Learning from substitutions in a minibinder against a DndE family protein

The target is a DndE family protein from a bacterium.

Target sequence: MNYLPNEIVLSVKTTHKFSYIKQKVGITPNIMARIAILKALELDLKPSNLETPESLNQKIPRDIAFGDYSDIFNFGIKEYIDNHSYTGDITELITNLIETGSYKIGNFKKYQDLETSL

Starting minibinder sequence: MKLRKKFFRLAARAIVLGEGIELLEKKVKKDDKSKREAIERKKEKFEEIMKEAKSELKYFKELREKE

Co-folded model of the target and the binder:
């Protein structure tokens, strides 16, 4: 069963952070969103403990957002939903996961800093 | 479950390594043996992490079937 929405949505703050990383390092926002989601899933926080952005901005279509890894993300979202009995909007859940994970991604100026931090 | 945390960590590492390999493939000349060997070492590490991630996923699924 496919749990992934037709698009993911980034907050204003996350859009700016990922745009800065693209400018400095060359990693695109869709890749950074993948990393942020996985960091947030690793934390396994209750839905009420996820960061919720005040304003939304960039939208990324599903196939661009998840690329060849859609099965991994579908599994991860399903498991999160089941473990926490989440009944809310999945697009909103993914936005909150990205916001939460983006706070755990440190500042970096080159690719090697990101690889080392994982 | 703690096994879930390891799987997500390995998946994140795999995605970052895959992106790093793509960035290097674009920049490094075909006749630069030293840098080409470094790319091949990254590809080997990527395959190791992918294998470990697949093993973690399989083990987690087997545990769920027994419960």
């Amino acid at each position: 069963m496919n749990y992934l929405p037709n698009e993911i949505v980034l907050s204003v703050k996350t859009t700016h952070k990922f745009s800065y990383i693209k400018q400095k390092v060359g990693i695109t926002p869709n890749i950074m969103a993948r990393i942020a989601i996985l960091k947030a899933l690793e934390l396994d926080l209750k839905p009420s403990n996820l960061e919720t952005p005040e304003s939304l901005n960039q939208k990324i279509p599903r196939d661009i957002a998840f690329g060849d890894y859609s099965d991994i993300f579908n599994f991860g979202i399903k498991e999160y939903i089941d473990n926490h009995s989440y009944t809310g909007d999945i697009t909103e859940l993914i936005t909150n996961l990205i916001e939460t994970g983006s706070y755990k991604i440190g500042n970096f100026k080159k690719y090697q800093d990101l690889e080392t931090s994982l | 479950m703690k096994l879930r945390k390891k799987f997500f960590r390995l998946a994140a590492r795999a995605i970052v390594l895959g992106e790093g390999i793509e960035l290097l493939e674009k920049k490094v000349k075909k006749d630069d043996k030293s840098k080409r060997e470094a790319i091949e070492r990254k590809k080997e590490k990527f395959e190791e992490i992918m294998k470990e991630a697949k093993s973690e996923l399989k083990y987690f699924k087997e545990l769920r079937e027994k419960e």

The bound structures and the binding effects described here are all computed, not measured; however plausible, they remain predictions.

1. Under Arg4 to His, Phe8 to Met and Ile15 to Met, predicted affinity for the target goes down. All three positions lie on the binder's first helix. In the starting design, Arg4 forms a salt bridge with the target's Glu79; His4 turns instead to Asp44, with a hydrogen bond. Met8 keeps Phe8's neighbors, Leu38's companions Leu41, Glu42 and Gly76, while Met15 keeps Arg34, Tyr69 and Phe73 and adds Leu38. Elsewhere, binder Arg9 loses its salt bridge with Glu42. The lost charge pairs may outweigh the small gains. The starting design remains the running best.

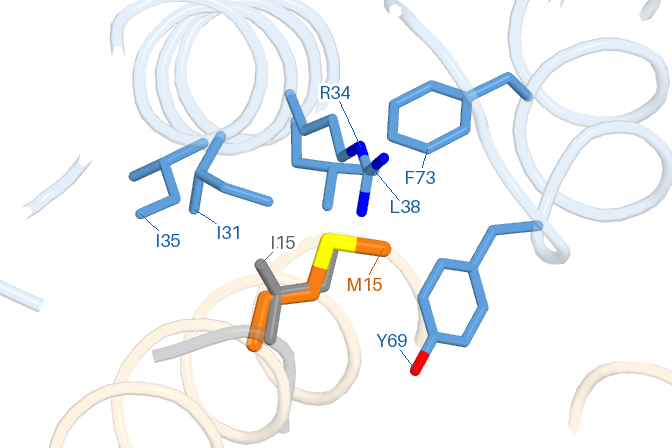
Ile15 to Met on the binder, with the old side chain in gray, the new one in orange and target residues, including Arg34, Leu38, Tyr69 and Phe73, in blue. Dashes in these pictures mark polar contacts in a single prediction; the text follows the consensus of the predictions, so the two can differ.

2. Next comes the binder carrying Gly18 to Glu and Leu23 to Ile, which is predicted to outperform the running best in binding the target. Both residues are further along helix 1. Gly18 has no lasting contact with the target, whereas Glu18 rests against Tyr69 and hydrogen-bonds to it. Leu23 only grazes Gly26, Ile27 and Tyr111; Ile23 settles more firmly against Tyr111. A plausible reading is that a side chain at 18 gives the helix a polar partner that glycine cannot offer. The two substitutions are not separated, so neither earns the credit alone. Both are carried forward.

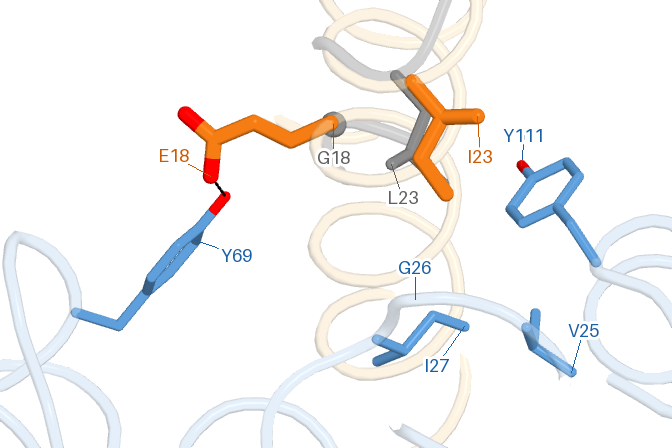
Leu23 to Ile and Gly18 to Glu, drawn with target residues Val25, Gly26, Ile27, Tyr69 and Tyr111.

3. Status of Phe8 to Lys, Ala11 to Asn and Leu17 to Phe: predicted affinity diminished versus the running best. Phe8 lies against Leu41, Glu42 and Gly76. Lys8 touches Leu38, Leu41 and Glu42 and gains a salt bridge with Glu79, yet the variant still falls behind. Asn11 keeps Ala11's contact with Leu38 and adds Ile72; Phe17 sits against Glu115, which Leu17 only grazed. One possible reason is that charged Lys8 and polar Asn11 are poorly matched to the greasy leucines and isoleucine beside them. The running best keeps Phe8, Ala11 and Leu17.

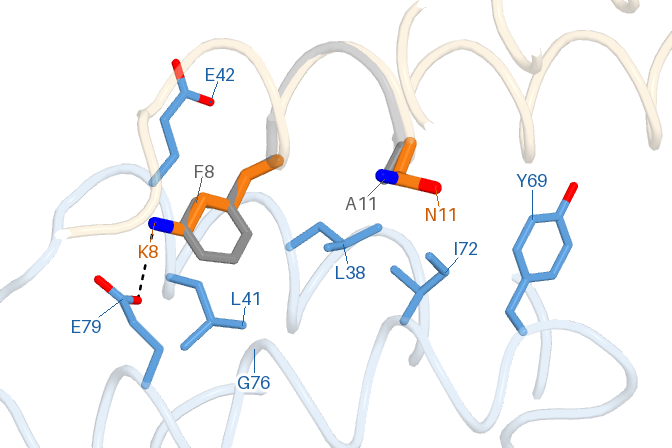
Phe8 to Lys and Ala11 to Asn, drawn with target residues including Leu38, Leu41, Glu42, Ile72 and Glu79.

4. For Ile15 to Pro, Glu18 to Asp and Phe46 to Asn, predicted binding to the target is far lower. Before the change, Ile15 rests against Arg34, Tyr69 and Phe73, Glu18 hydrogen-bonds to Tyr69, and Phe46, on helix 2, just brushes Tyr69. Afterward, the model cannot place the binder reliably, so there are no new contacts to interpret. Proline is a well-known helix breaker, and in the middle of helix 1 it is a likely contributor, although the other two substitutions cannot be cleared. None is carried forward.

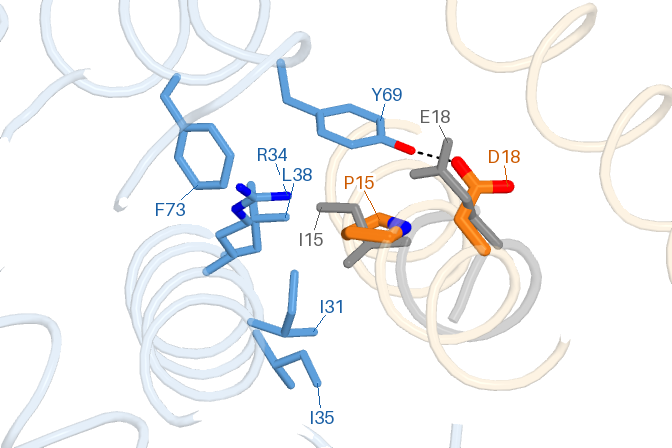
Ile15 to Pro and Glu18 to Asp, drawn with target residues including Ile31, Arg34, Leu38, Tyr69 and Phe73.

5. Under Ala11 to Leu, Leu57 to Ile and Phe60 to Ile, predicted affinity for the target holds steady. Ala11 touches only Leu38, while the larger Leu11 also reaches Tyr69 and Ile72. On helix 2, Ile57 keeps Leu57's contact with Phe75 and adds Ile72. Ile60, however, merely grazes Phe75 and loses Phe60's contact with Glu79. The extra greasy contact at 11 and 57 may be offset by the weaker hold at 60. With no predicted gain, the running best stays as it was.

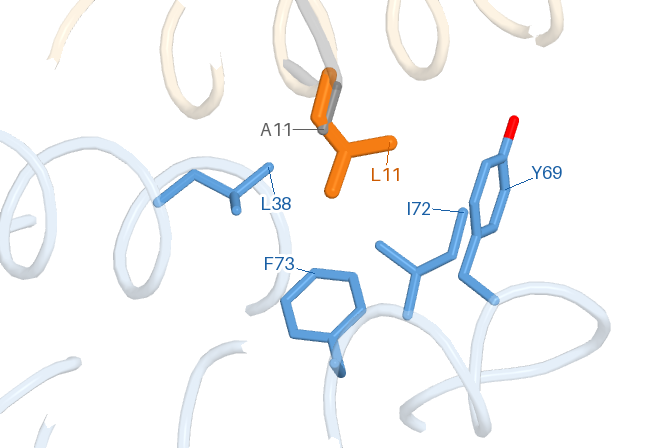
Ala11 to Leu, drawn with target residues Leu38, Tyr69, Ile72 and Phe73.

6. Next comes the binder carrying Glu19 to Asp and Gly20 to Val, which is predicted to underperform the running best in binding the target. Both positions face the target's Tyr111 region from helix 1. Glu19 only skims Gly26, Ile27 and Ile31; Asp19 touches Ile31 and Tyr111 and hydrogen-bonds to the latter. Val20 also rests against Tyr111, where Gly20 made marginal contact. Yet the hydrogen bond from Val16's backbone to Tyr111 disappears. Perhaps the added side chains crowd Tyr111 and cost the helix that bond. Glu19 and Gly20 stay.

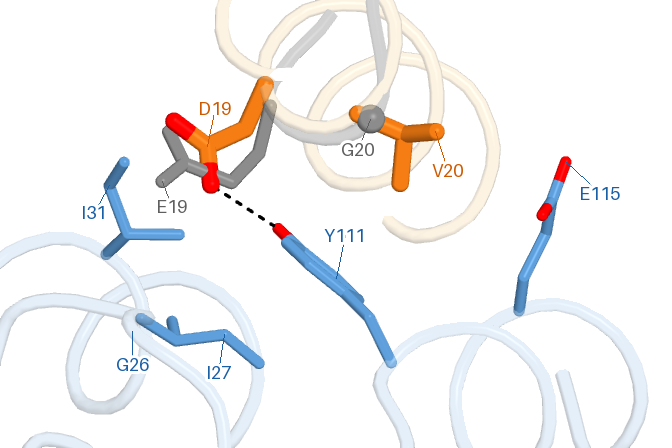
Glu19 to Asp and Gly20 to Val, drawn with target residues Gly26, Ile27, Ile31, Tyr111 and Glu115.

7. Status of Val16 to Ala, Glu18 to Ile and Arg64 to Ile: predicted affinity diminished versus the running best. Val16 is a hub on helix 1, touching Ile35, Tyr111, Leu114, Glu115 and Leu118. Ala16 keeps the backbone hydrogen bond to Tyr111 but touches only Leu114. Ile18 has no lasting contact, so Glu18's hydrogen bond to Tyr69 is gone. On helix 2, Ile64 rests against Phe75 but cannot replace Arg64's salt bridges with Glu79 and Asp82. The likely cost is lost greasy surface at 16 and lost polar partners at 18 and 64, in unknown proportions. All three original residues remain.

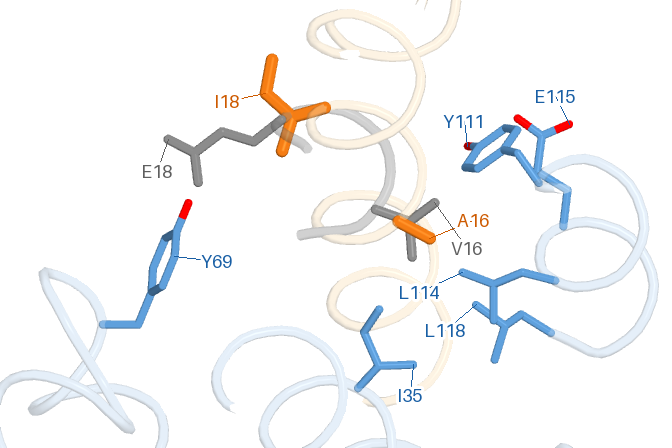
Val16 to Ala and Glu18 to Ile, drawn with target residues including Ile35, Tyr69, Tyr111, Leu114 and Leu118.

8. For Met1 to Gln, Ala14 to Val and Phe60 to Trp, predicted binding to the target is lower. Phe60 lies against Phe75 and Glu79 from helix 2; Trp60 makes no lasting contact with the target. Gln1, at the loose start of the chain, only skims Asp44, and Val14 gains a contact with Tyr69. Arg4 picks up a salt bridge with Asp44 just as Lys2 loses its own, and Leu3 comes away from Phe75. Trp60 may simply be too bulky for the space Phe60 occupied. The running best is unchanged.

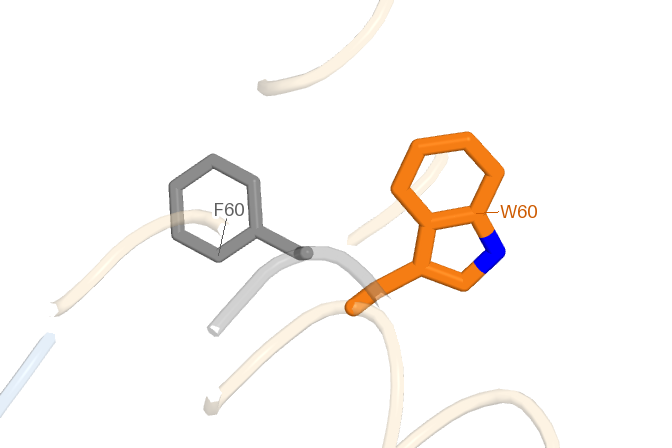
Phe60 to Trp, with the old binder laid onto the new pose and no target residue close enough to be drawn.

9. Under Phe8 to Tyr, Arg9 to Glu and Lys42 to Ala, predicted affinity for the target goes down sharply. Tyr8 keeps all of Phe8's neighbors: Leu41, Glu42 and Gly76. The charges change far more. Arg9 forms a salt bridge with Glu42, whereas Glu9 sets one negative charge near another. On helix 2, Ala42 has no lasting contact and gives up Lys42's salt bridge with Glu115. Losing two charge pairs, one of them replaced by repulsion, is a reasonable explanation, but the trial does not isolate any single substitution. All three are left behind.

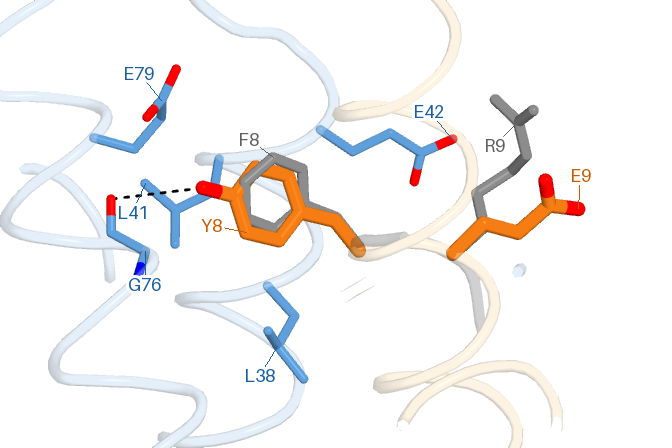
Phe8 to Tyr and Arg9 to Glu, drawn with target residues Leu38, Leu41, Glu42, Gly76 and Glu79.

10. Next comes the binder carrying Lys5 to Gln, Phe8 to Tyr and Phe60 to Leu, which is predicted to outperform the running best in binding the target. Gln5 keeps Lys5's contact with Glu42. Tyr8 touches Leu38, Leu41 and Gly76, trading Glu42 for Leu38. Leu60 stays against Phe75 but leaves Glu79. Around them, Arg4 gains a salt bridge with Asp44 while Lys2 loses one, and Phe7 gains Phe75 while Leu3 loses it. With gains and losses so balanced, the contacts do not clearly explain the improvement. All three substitutions are carried forward together.

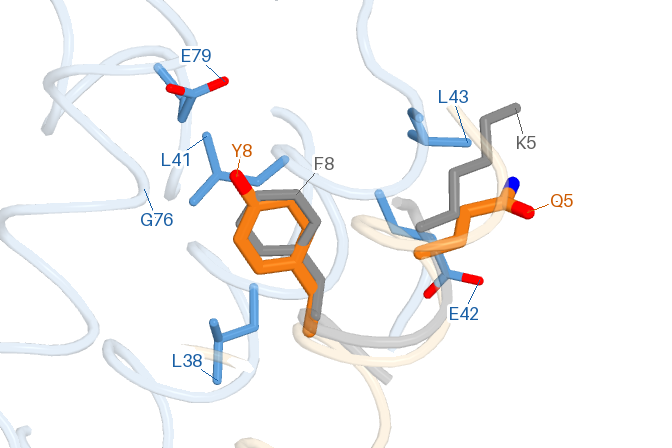
Phe8 to Tyr and Lys5 to Gln, drawn with target residues including Leu38, Leu41, Glu42, Gly76 and Glu79.

11. Status of Phe7 to Trp, Tyr8 to Phe and Phe46 to Leu: predicted affinity greatly diminished versus the running best. Phe7 touches Ile72 and Phe75; Trp7 keeps only Ile72. Phe8 gives up Leu38 and regains Glu42, and Leu46 loses the slight contact Phe46 had with Tyr69. The damage spreads along helix 1: Ala11 leaves Ile72, Ala12 leaves Leu118 and Ile15 leaves Arg34. The bulk of Trp7 may push the helix out of its best fit, though that remains a guess with three changes made at once. The running best keeps Phe7, Tyr8 and Phe46.

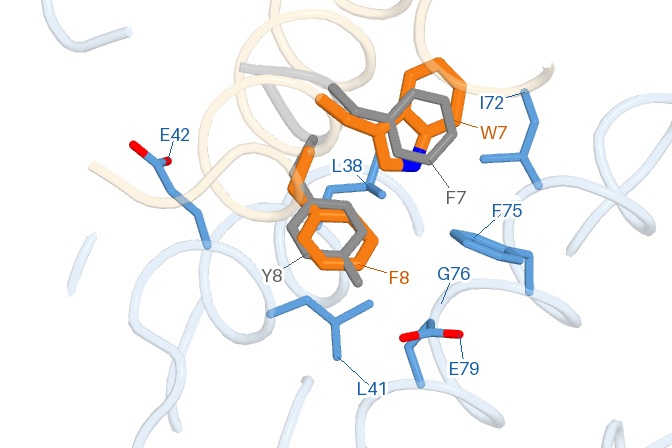
Tyr8 to Phe and Phe7 to Trp, drawn with target residues including Leu38, Leu41, Glu42, Ile72 and Phe75.

12. For Phe7 to Ile, Ile15 to Asn and Glu19 to Gly, predicted binding to the target is higher. Ile7 only grazes Ile72, and Gly19 only grazes Ile31 and Tyr111, so both positions touch less than before. Asn15 stays beside Arg34, Ile35 and Tyr69, loses Phe73, and gains a hydrogen bond to Arg34. Nearby, Glu18 now forms a salt bridge with Arg34 and rests against Ile31. A likely reason is that Arg34, being charged, is better served by polar partners than by Ile15. All three substitutions join the running best.

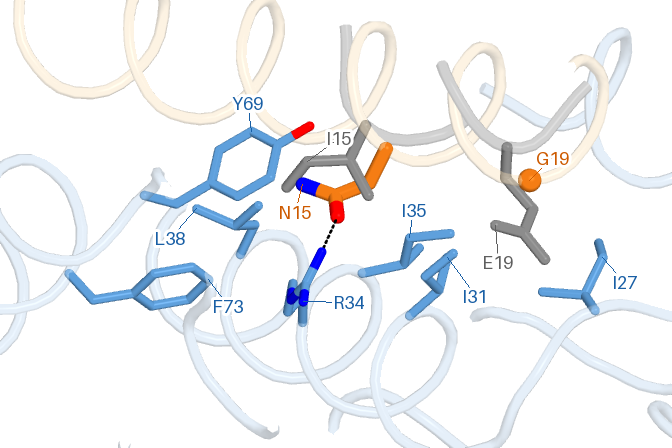
Ile15 to Asn and Glu19 to Gly, drawn with target residues including Ile27, Ile31, Arg34, Ile35 and Tyr69.

13. Under Arg9 to Val, Glu22 to Asn and Lys61 to Gln, predicted affinity for the target holds steady. Val9 still touches Glu42 but cannot form Arg9's salt bridge. Asn22 grazes Ile31, much as Glu22 did, and Gln61 keeps Lys61's contact with Phe75 on helix 2. Lys54 gains a side-chain hydrogen bond to the backbone of Asp68 and a contact with Asp71, while Lys42 leaves Tyr111. The new contacts at Lys54 may compensate for the lost charge pair at 9. None of the three is carried forward.

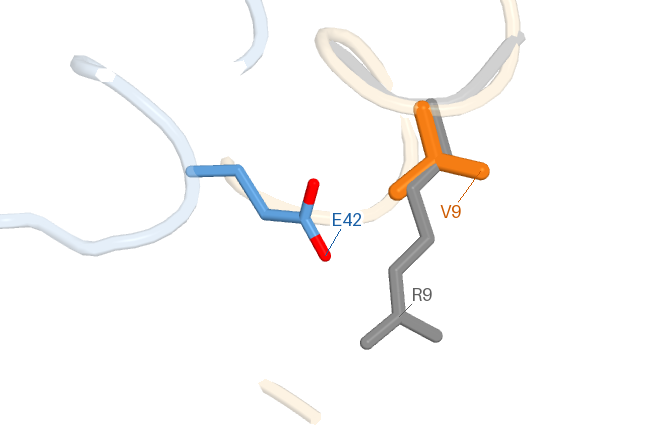
Arg9 to Val, drawn with target residue Glu42.

14. Next comes the binder carrying Ala12 to Gly, Asn15 to Ser and Lys42 to Arg, which is predicted to underperform the running best in binding the target. Ser15 touches only Ile35, losing Asn15's hydrogen bond to Arg34 and its contact with Tyr69. Gly12 merely skims Ile35, Leu38 and Leu118, where Ala12 sat firmly against Leu38. Arg42 keeps the positive charge of Lys42 yet makes no lasting contact with Tyr111 or Glu115. Serine is shorter than asparagine, which may be why Arg34 is lost. Ala12, Asn15 and Lys42 remain.

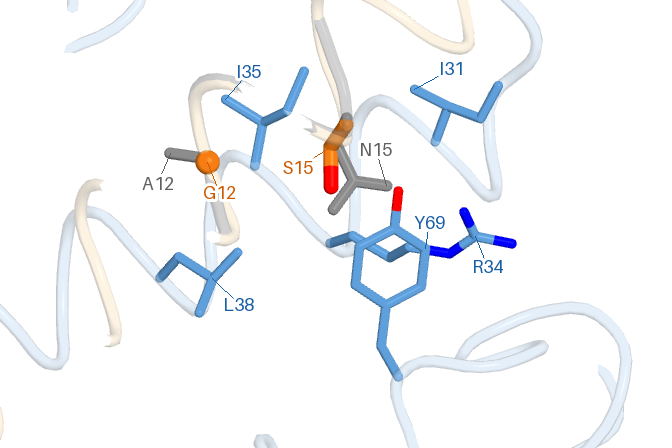
Asn15 to Ser and Ala12 to Gly, drawn with target residues Ile31, Arg34, Ile35, Leu38 and Tyr69.

15. Status of Tyr8 to Ile, Gly19 to Trp and Lys61 to Trp: predicted affinity greatly diminished versus the running best. Beforehand, Tyr8 contacts Leu38, Leu41, Glu42 and Gly76, Gly19 lies close to Ile31 and Tyr111, and Lys61 rests against Phe75. With the substitutions, the model finds no dependable placement for the binder, so its contacts cannot say which change does the harm. Replacing glycine with tryptophan, the largest side chain, close to the target could well cause crowding. The running best stands.

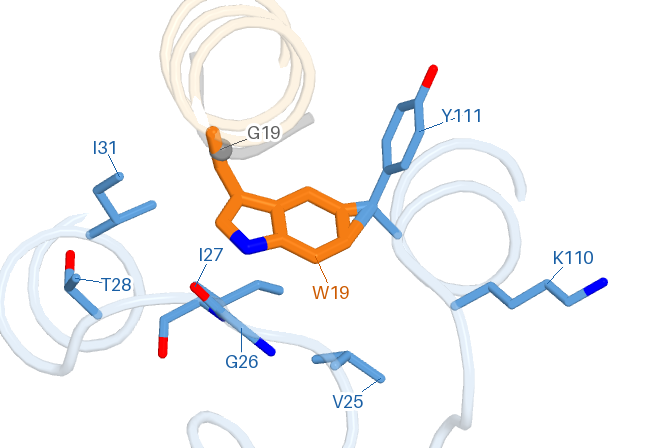
Gly19 to Trp, drawn with target residues including Val25, Ile27, Ile31, Lys110 and Tyr111.

16. For Tyr8 to Phe, Glu22 to Arg and Arg64 to Glu, predicted binding to the target is lower. Phe8 keeps Leu38, Leu41 and Gly76 but loses Glu42. Arg22 gains a contact with Ile31, though its positive charge now sits near that of Arg34. Glu64 gives up Arg64's salt bridge with Glu79 and places a negative charge beside it. Lys54 gains a salt bridge with Asp71, evidently not enough to compensate. Two new like-charge encounters are the likeliest cost. The original three residues are kept.

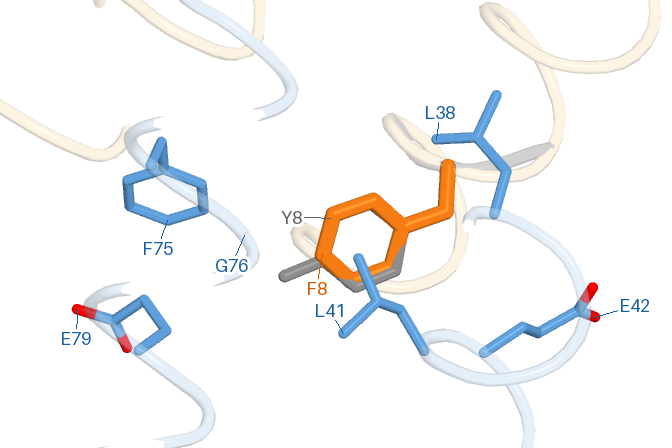
Tyr8 to Phe, drawn with target residues including Leu38, Leu41, Glu42, Phe75 and Gly76.

17. Under Gln5 to Asp, Arg9 to Asp and Phe46 to Leu, predicted affinity for the target holds steady. Gln5's side chain hydrogen-bonds to the backbone of Glu42; Asp5 only skims that residue. Asp9 swaps Arg9's salt bridge for like charges near Glu42, although its own backbone now hydrogen-bonds there. Leu46 grazes Tyr69 just as Phe46 did. Arg4 gains Glu79 and Ile7 gains Ile72, while Val16 loses Ile35 and Lys42 loses Tyr111. These shifts may roughly cancel. The substitutions are not carried forward.

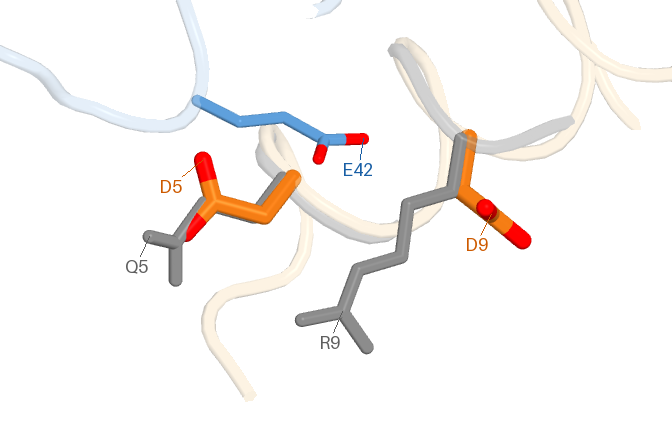
Arg9 to Asp and Gln5 to Asp, drawn with target residue Glu42.

The overall best is therefore the design reached with Phe7 to Ile, Ile15 to Asn and Glu19 to Gly, built on the two earlier improvements. It differs from the start at eight positions, and its predicted binding is far better.

Final minibinder sequence: MKLRQKIYRLAARANVLEGGIEILEKKVKKDDKSKREAIERKKEKFEEIMKEAKSELKYLKELREKE

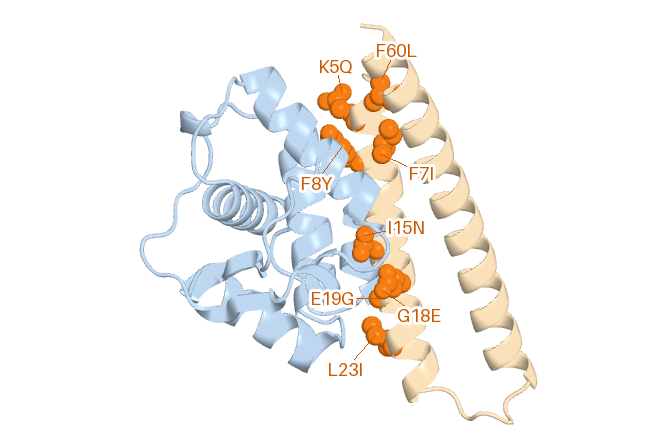
The whole final complex, with the target in pale blue, the binder in pale orange and the side chains that differ from the start as orange spheres.

What does this target want from a binder? The predictions favor a first helix that is greasy where it meets Leu38, Leu41, Ile35 and Leu114, and polar where it meets Tyr69 and Arg34. Val16 belongs to the greasy part, and trimming it to alanine accompanies a loss. At position 8, tyrosine is the favored choice in the later designs, but it also appears in one poor combination, so its value depends on company or remains unproven. Small Ala11 and Ala12 suit their places, though Leu11 is tolerated.

For the polar part, Glu18 and Asn15 are the favored pair. At 15, methionine, proline and serine all appear in weaker variants; at 18, so do aspartate and isoleucine. Glycine is favored at 19, where aspartate and tryptophan accompany losses.

On helix 2, Leu60 suits Phe75, while Lys42 and Arg64 offer positive charge to Glu115 and Glu79. Changes at 42 and 64 always accompany losses, but never alone. Arg9's salt bridge looks less essential, since valine and aspartate there appear in variants that hold steady. The predictions advise against proline within helix 1, tryptophan at the positions tried, and like charges facing each other without compensation. Because substitutions came in groups, these are leanings to test one at a time.